A nanobody against an actinomycete carrier domain

The target is a carrier domain-containing protein from Actinomycetes, and the sequence used may be a single domain of it. The binder is a nanobody (VHH) of 122 residues.

Target sequence: MTTSDIASLTQDDLTAWCRQAVAELLEIPVADVDPAADFDRLGLDSALAVSLLIDIEERYGVDLPPEALFENPTLNAVSAYLHTAIQQQRGQ

Starting design: QVQLVETGGGLVQAGGSLRLSCAASGNIATFNILGWYRQAPGKQRELVAAISSRGYTRYADSVQGRFTISRDNAKNAVYLQMNSLTPEDTAVYFCNAIRLLRGGRYSYENYWGQGTQVTVSS

The predicted pose of the binder on its target:
């Protein structure tokens, strides 16, 4: 994904990708990944959350605090946080 | 290269309390997430409680309000206070520490203790 493509992403784009990534990590259908549910309720433990964080950083070329998913424990919260991080780190 | 050693497990009557301790050989202030997991016979290991470097805590629904995670950077230790114990809390409890590495390739270190048995009798 190019720098120009990253800068144009919407929060909805980020939610869709992260939702699919979570579905793959949990081995469940994407339709079962509720973007408003706490990660604990979805079964996403701390090790899986770190795996998701690494995948996000690699996908979007951003540096996130390791606590980001811990402190933003839903896909909706993560997507909002990530959208801001992308604009600050990649949108310039 | 970091060692985690759990203590404080044992046999306790239902309704009782235990305090688990996890001693670390490295500086726990450098870890981004410290936590406790448990595994009962025939079940998958599950998160019990975790604490971030900034003090944010999370708990499994089944232990919320009964268990408290804390850390003491000066003593280089993580604690789990377990109150109102039930037989369903019987498991091996593991200390866990996660540190994100940012140099070069994105990666992380994930350390586990050997575990301590907690047995809650009815």
């Amino acid at each position: 994904m190019t720098t120009s493509d990253i800068a144009s992403l919407t929060q909805d784009d980020l939610t869709a990708w992260c939702r699919q990534a979570v579905a793959e990590l949990l081995e469940i259908p994407v339709a079962d990944v509720d973007p408003a549910a706490d990660f604990d309720r979805l079964g996403l433990d701390s090790a899986l959350a770190v795996s998701l964080l690494i995948d996000i950083e690699e996908r979007y070329g951003v540096d996130l605090p390791p606590e980001a998913l811990f402190e933003n424990p839903t896909l909706n919260a993560v997507s909002a946080y990530l959208h801001t991080a992308i604009q600050q780190q990649r949108g310039q | 290269q970091v060692q985690l050693v759990e203590t404080g497990g044992g046999l306790v009557q239902a309704g009782g309390s235990l305090r688990l301790s996890c001693a670390a050989s490295g500086n726990i202030a450098t870890f981004n997430i410290l936590g406790w997991y448990r595994q009962a016979p025939g079940k998958q290991r599950e998160l019990v409680a975790a604490i971030s470097s900034r003090g944010y805590t999370r708990y499994a629904d089944s232990v919320q309000g009964r268990f408290t995670i804390s850390r003491d950077n000066a003593k280089n230790a993580v604690y789990l206070q377990m109150n109102s114990l039930t037989p369903e809390d019987t498991a091996v409890y593991f200390c866990n520490a996660i540190r994100l590495l940012r140099g070069g390739r994105y990666s992380y270190e994930n350390y586990w203790g050997q575990g301590t048995q907690v047995t809650v009798s009815s």

The starting design has no settled way of sitting on the target, so none of its contacts can be described reliably. All structures and effects on binding given here come from computer prediction, not from laboratory measurement. Residues are numbered sequentially along each chain, without an antibody numbering scheme. Every mutation is made in the binder, and each round is compared with the working design, the best one found up to that point.

1. What I33V does is reduce predicted binding. The mutation shortens a branched, nonpolar side chain in CDR1 by one carbon. Neither version of the binder can be placed on the target with confidence, so the loss cannot be traced to a contact. The starting sequence remains the working design.

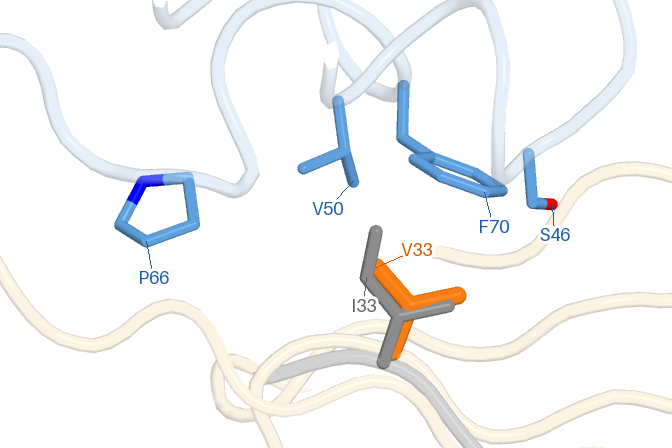
I33V near target Ser46, Val50, Pro66 and Phe70, with the old side chain in gray, the new one in orange and the target's residues in blue. Only one of the repeated predictions is pictured each time, with dashes for its possible hydrogen bonds; the text counts only contacts that most of the models share.

2. The I51N+S52I+R105F variant is expected to lose affinity for the target. In CDR2, a nonpolar residue becomes polar and its polar neighbor becomes nonpolar, while in CDR3 a positive charge gives way to an aromatic ring. The binder's position is uncertain both before and after, and the effects of the three mutations cannot be separated. None is kept.

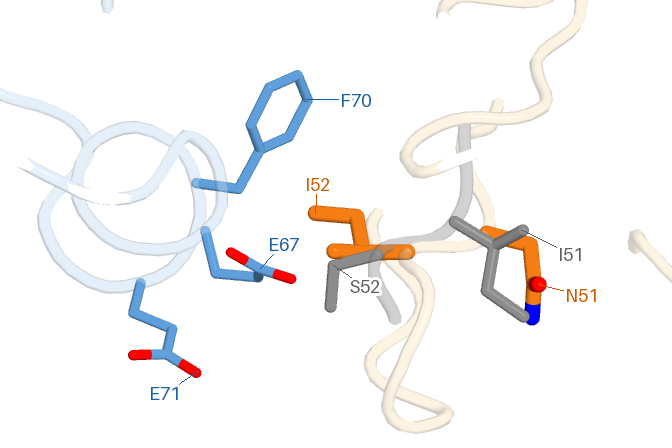
I51N and S52I, shown with target Glu67, Phe70 and Glu71.

3. With N110R, the design ranks below the working design in predicted binding. A small neutral amide in CDR3 is replaced by a long, positively charged side chain. The target is rich in acidic residues, but an added positive charge at this position still yields no dependable arrangement of the two proteins. There are no reliable contacts to explain the decline, and Asn110 stays.

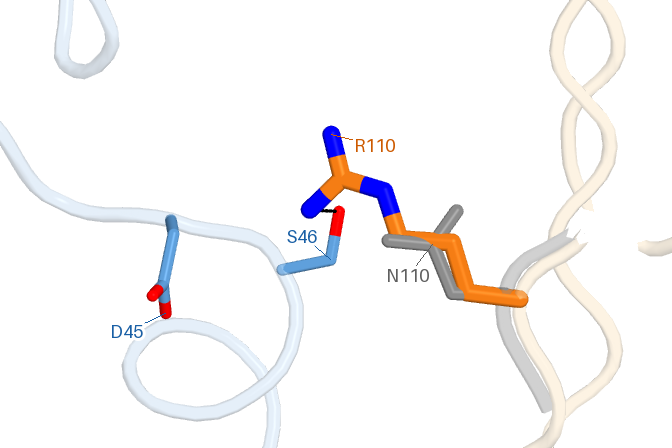
N110R near target Asp45 and Ser46, with the old binder laid onto the new pose.

4. Consider Y106R, which greatly improves predicted binding. With tyrosine at this CDR3 position the binder has no well-defined place on the target, and with arginine it acquires one. Arg106 lies against the target's Glu57, on a helix, and forms salt bridges with that residue and with Asp63 in a nearby loop. Arginine ends in a broad, positively charged guanidinium group that can engage neighboring carboxylates together, whereas tyrosine offers no countercharge. This pairing plausibly anchors the binder, and the contrast with round 3 suggests that the location of a charge matters more than its mere presence. Y106R enters the working design.

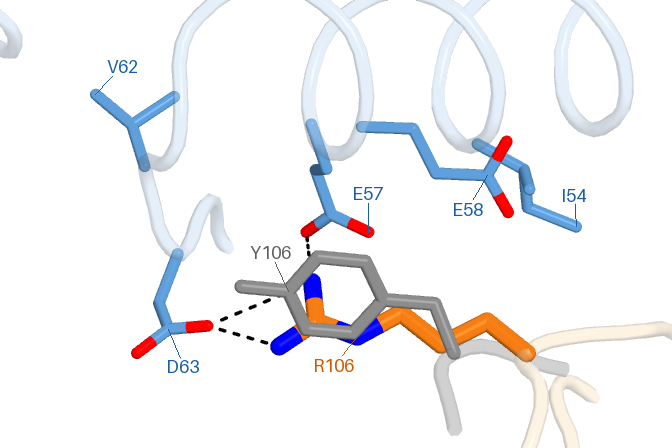
Y106R, shown with target Ile54, Glu57, Glu58, Val62 and Asp63.

5. Once I33L is made, the modelled interaction with the target is severely undermined. In the working design, the binder's Ile33 rests against the target's Ser46 and Phe70. With leucine there, the binder can no longer be positioned reliably. The two side chains are equally large and similarly nonpolar, but isoleucine branches next to the backbone and leucine one carbon farther out. The likely inference is that this spot is sensitive to shape, which would also fit the poorer result with valine. Ile33 is retained.

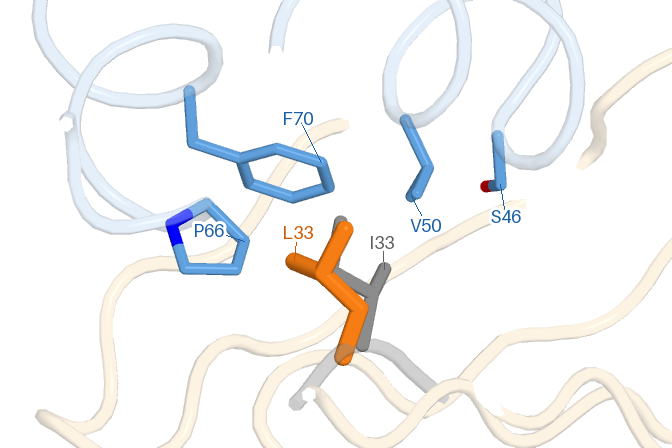
I33L, shown with target Ser46, Val50, Pro66 and Phe70.

6. The binder is changed by Y56V, and what follows is an enhancement of predicted binding. Tyr56 in CDR2 lies against the target's Phe70 and Glu71, and the much smaller valine touches the same residues. Since the partners are unchanged, the contacts alone do not explain the gain. A compact nonpolar group may simply fit beside Phe70 more easily than a bulky phenol ring. Y56V joins Y106R in the working design.

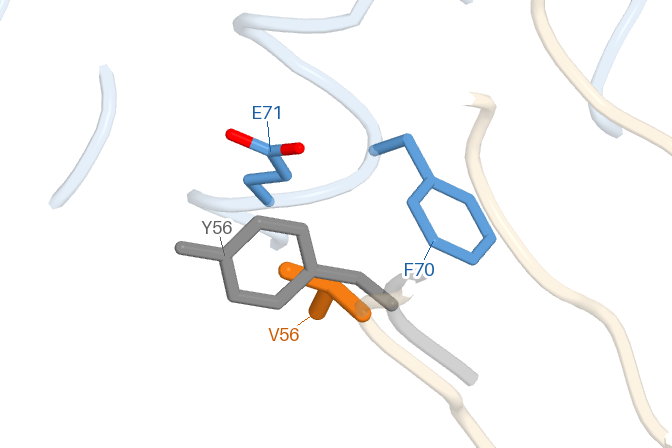
Y56V, shown with target Phe70 and Glu71.

7. What N110E does is weaken computed binding. Position 110 only grazes the target's Ala47, whether it holds asparagine or glutamate. The visible difference lies nearby in CDR3, where the binder's Tyr108 loses both its hydrogen bond and its close contact with the target's Ser51. The effect may therefore be indirect, arising from a small shift of the loop. The working design is unchanged.

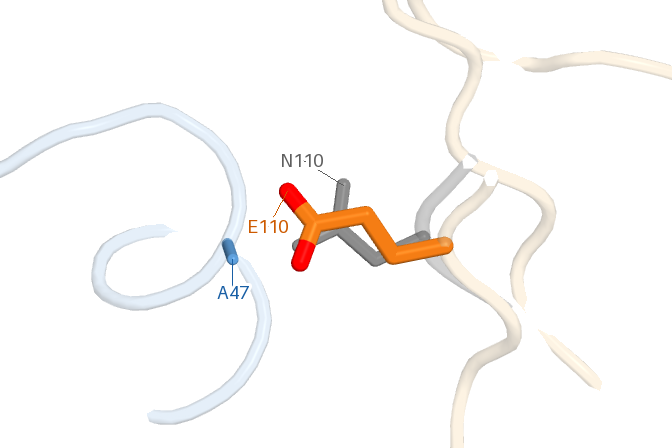
N110E, shown with target Ala47.

8. The N32D+S107T+N110E variant is predicted to gain affinity for the target. In CDR1, Asn32 touches the target's Pro66 and Glu67 and hydrogen-bonds to the latter, while Asp32 keeps only the Pro66 contact. In CDR3, positions 107 and 110 remain at the fringe, brushing the target's Ile54 and Ala47 respectively. The rest of the interface adjusts. The binder's Arg54 and Val56 settle against the target's Glu67, and its Leu100 reaches the target's Ile54. Meanwhile, binder Ser53 loses a hydrogen bond to target Glu67, binder Arg54 loses a salt bridge to target Glu71, and binder Arg58 leaves target Pro73. The gain may come from this reseating, but no single mutation can be credited. N110E is unfavorable alone in round 7, so the other mutations either outweigh it or alter its effect. All three are carried forward.

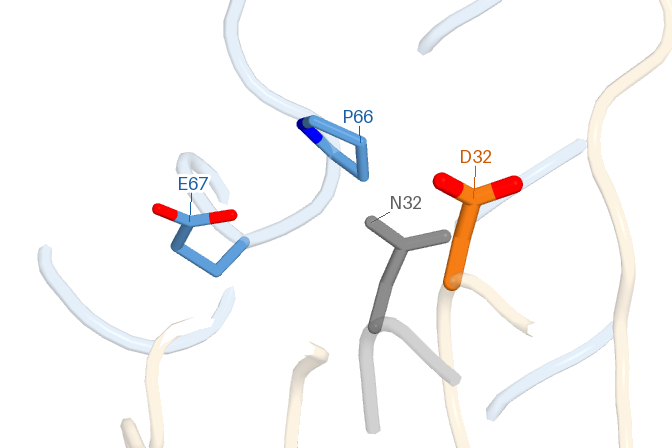
N32D, shown with target Pro66 and Glu67.

9. With S52R+Y59G+L100M, the design ranks far below the working design in expected binding. Beforehand, the binder's Ser52 sits against the target's Glu67, its Tyr59 makes slight contact with the target's Asp40, and its Leu100 nestles among the target's Val50, Ile54 and Pro66. Afterward, no trustworthy binding geometry remains. Arginine may be too large for the space that serine occupies, glycine may loosen the backbone, and flexible methionine may fill the nonpolar patch less well. Any of these could be responsible, and all three mutations are discarded.

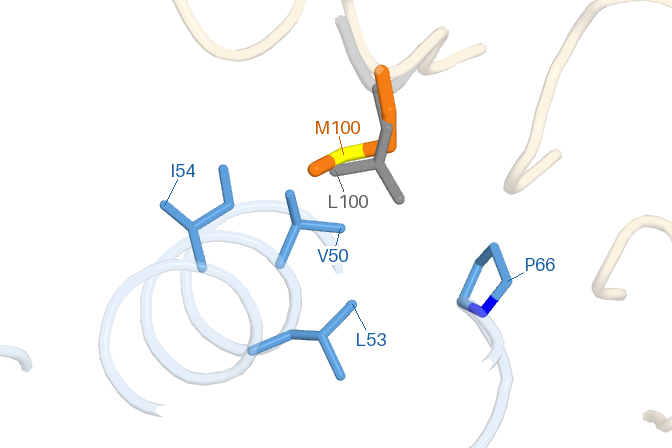
L100M near target Val50, Leu53, Ile54 and Pro66, with the variant laid onto the earlier design's pose.

10. Consider L100F, which sharply worsens predicted binding. The binder again loses its defined placement, this time through a single mutation in CDR3. Phenylalanine is nonpolar like leucine, but its ring is larger, flat and rigid. The patch formed by the target's Val50, Ile54 and Pro66 appears to suit the shape of leucine in particular, a reading consistent with the methionine variant of round 9. Leu100 stays.

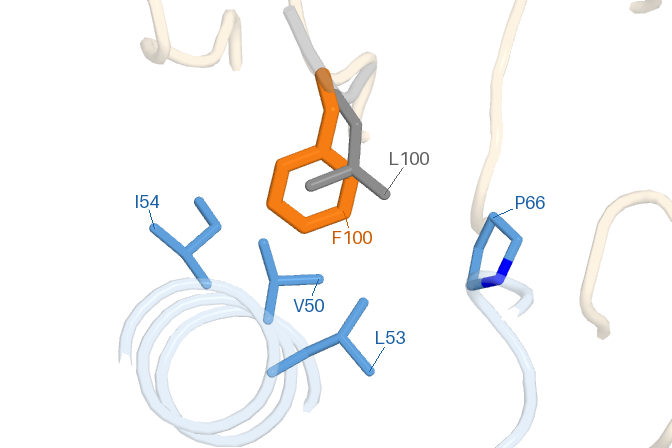
L100F near target Val50, Leu53, Ile54 and Pro66, with the variant laid onto the earlier design's pose.

11. Once I51R+R58N+R106K is introduced, the predicted interaction is greatly weakened. Position 51 in CDR2 is only marginally in touch with the target's Phe70, before and after. The binder's Arg58, also in CDR2, lies against the target's Asp40 and Phe70, forms a salt bridge with Asp40 and hydrogen-bonds to the backbone of the target's Leu44. Asparagine preserves only the Phe70 contact. In CDR3, Lys106 keeps the salt bridge to the target's Glu57, but gives up the one to Asp63 and the close fit against Ile54 and Glu57. Lysine's compact amino group may be unable to span this acidic site as arginine does, although the combined change cannot establish that as the cause. The working design stands.

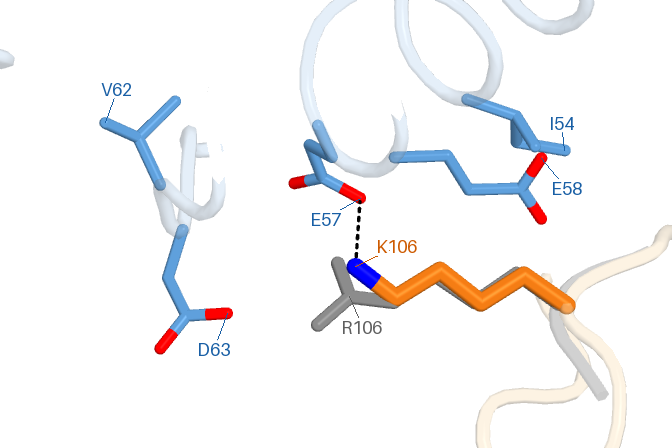
R106K, shown with target Ile54, Glu57, Glu58, Val62 and Asp63.

12. The binder is changed by I33Y, and the result is a large impairment of computed binding. The binder's Ile33 leans on the target's Phe70, and with tyrosine in its place the complex has no reliable arrangement. An aromatic ring might seem a natural partner for phenylalanine, but there is probably too little room for one. Smaller, equally sized and larger replacements have all fared worse, which points to a need for isoleucine's particular shape. The mutation is dropped.

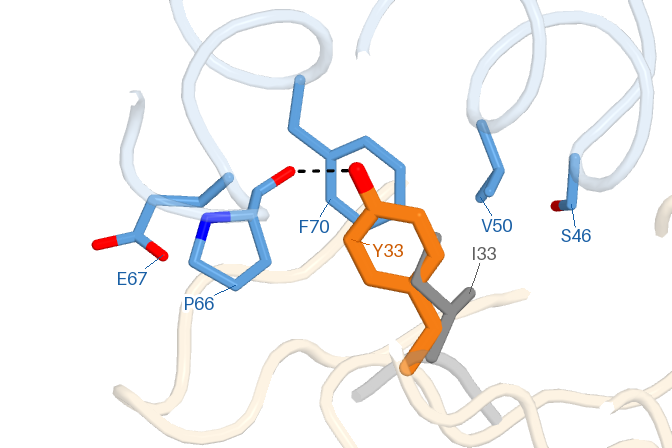
I33Y, shown with target Ser46, Val50, Pro66, Glu67 and Phe70.

13. What Y108M does is lower the expected binding strength. Tyr108 in CDR3 covers the target's Ala47 and Val50, and methionine reaches the same residues, so the identity of the partners does not account for the loss. A broad, rigid ring may cover these small side chains on the helix surface better than a thin, flexible chain does. Tyr108 is kept.

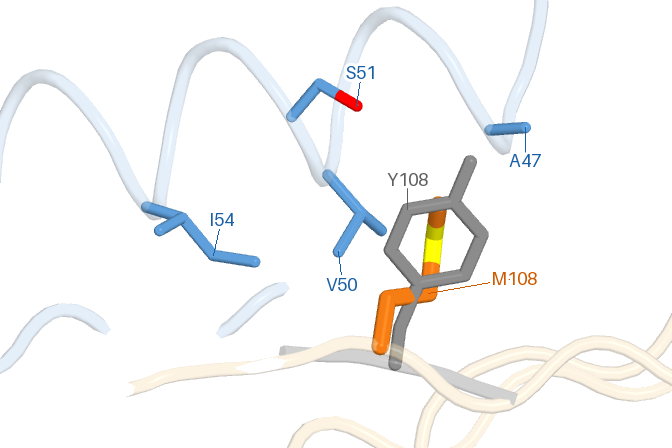
Y108M, shown with target Ala47, Val50, Ser51 and Ile54.

14. The R54D+L101T+G104P variant is predicted to lose much of its affinity for the target. The binder's Arg54 in CDR2 forms a salt bridge with the target's Glu67. Aspartate still touches Glu67, but puts a negative charge close to both it and the target's Glu71. The binder's Ser52 and Val56 also lose contact with Glu67, and its Leu100 parts from the target's Ile54. Positions 101 and 104 have no lasting contact with the target in either form. Charge repulsion is the most evident explanation, though proline at 104 or threonine at 101 could also reshape CDR3. None of the three is adopted.

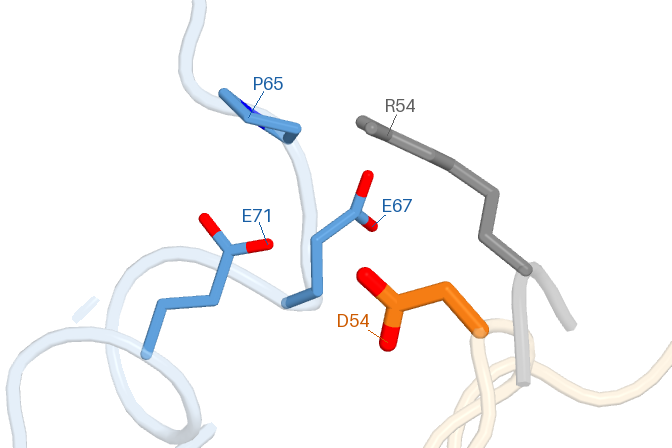
R54D, shown with target Pro65, Glu67 and Glu71.

15. With R58M, the design ranks about level with the working design in predicted binding. Methionine stays against the target's Phe70, but forfeits the contact and salt bridge with Asp40 and the hydrogen bond to the Leu44 backbone. Elsewhere, the binder's Ile33 gains contact with the target's Ser46 and Pro66, and its Ser52 hydrogen-bonds to the target's Glu67. In exchange, the binder's Asp32 and Leu100 leave Pro66, and its Arg54 loses the salt bridge to Glu67. These shifts may roughly cancel. The Asp40 salt bridge thus appears dispensable, and its loss alone is unlikely to explain round 11. With no clear gain, Arg58 remains.

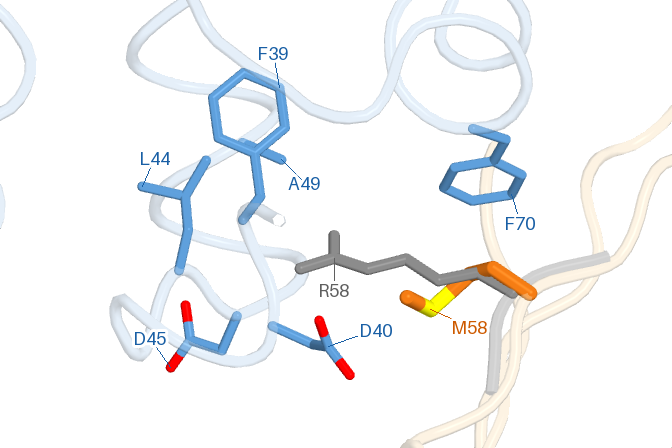
R58M, shown with target Phe39, Asp40, Leu44, Asp45, Ala49 and Phe70.

16. Consider R102S, which worsens modelled binding. Arg102 in CDR3 forms a salt bridge with the target's Glu57 and a hydrogen bond to the backbone of its Leu64. The short, neutral serine makes no persistent contact. The binder's Ser52 also slips away from the target's Glu67, and a new salt bridge between binder Asp61 and target Arg41 evidently does not make up the difference. Reach and positive charge both seem useful here, and Arg102 is retained.

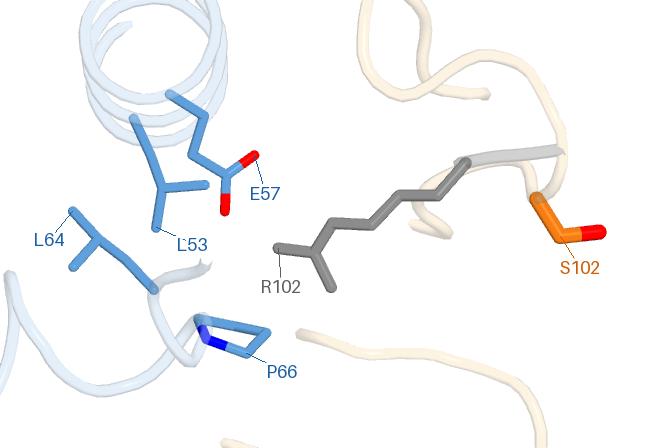
R102S, shown with target Leu53, Glu57, Leu64 and Pro66.

The best design overall is the one from round 8, which carries N32D+Y56V+Y106R+S107T+N110E. Its predicted binding is far better than that of the starting design, although its modelled interface is only moderately confident.

Final design: QVQLVETGGGLVQAGGSLRLSCAASGNIATFDILGWYRQAPGKQRELVAAISSRGVTRYADSVQGRFTISRDNAKNAVYLQMNSLTPEDTAVYFCNAIRLLRGGRRTYEEYWGQGTQVTVSS

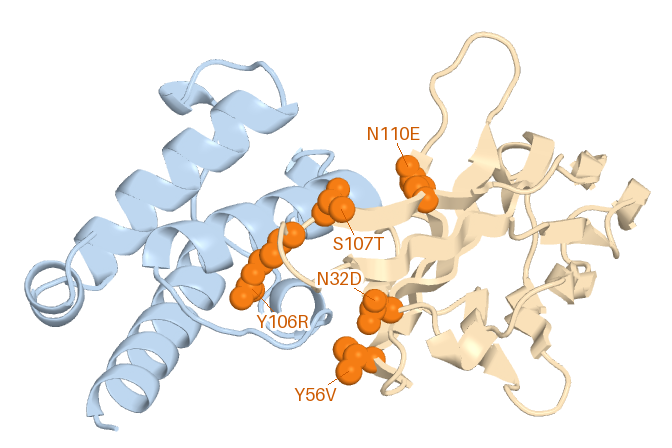
The whole final complex, with the target in pale blue, the binder in pale orange and the side chains that differ from the start as orange spheres.

Against this target, the predictions favor a binder that fits the nonpolar surface closely and brings positive charge to the acidic residues around it. The clearest preference is for arginine at CDR3 position 106, facing the target's Glu57 and Asp63, supported by arginine at 102. In CDR2, Arg54 pairs with the target's Glu67, and an acidic residue there is probably best avoided. Position 58 accepts either arginine or methionine against the target's Phe70.

For the nonpolar surface, the predictions favor isoleucine at 33 and a compact valine at 56 beside the target's Phe70, leucine at 100 among its Val50, Ile54 and Pro66, and tyrosine at 108 over its Ala47 and Val50. The binder's Ala50 and Ile98, with framework residues Tyr37 and Leu47, also line the modelled interface, but their preferences are untested. The changes the predictions most clearly discourage are aromatic rings at 33 or 100, even a conservative swap at 33, and loss of the arginines that face the target's Glu57.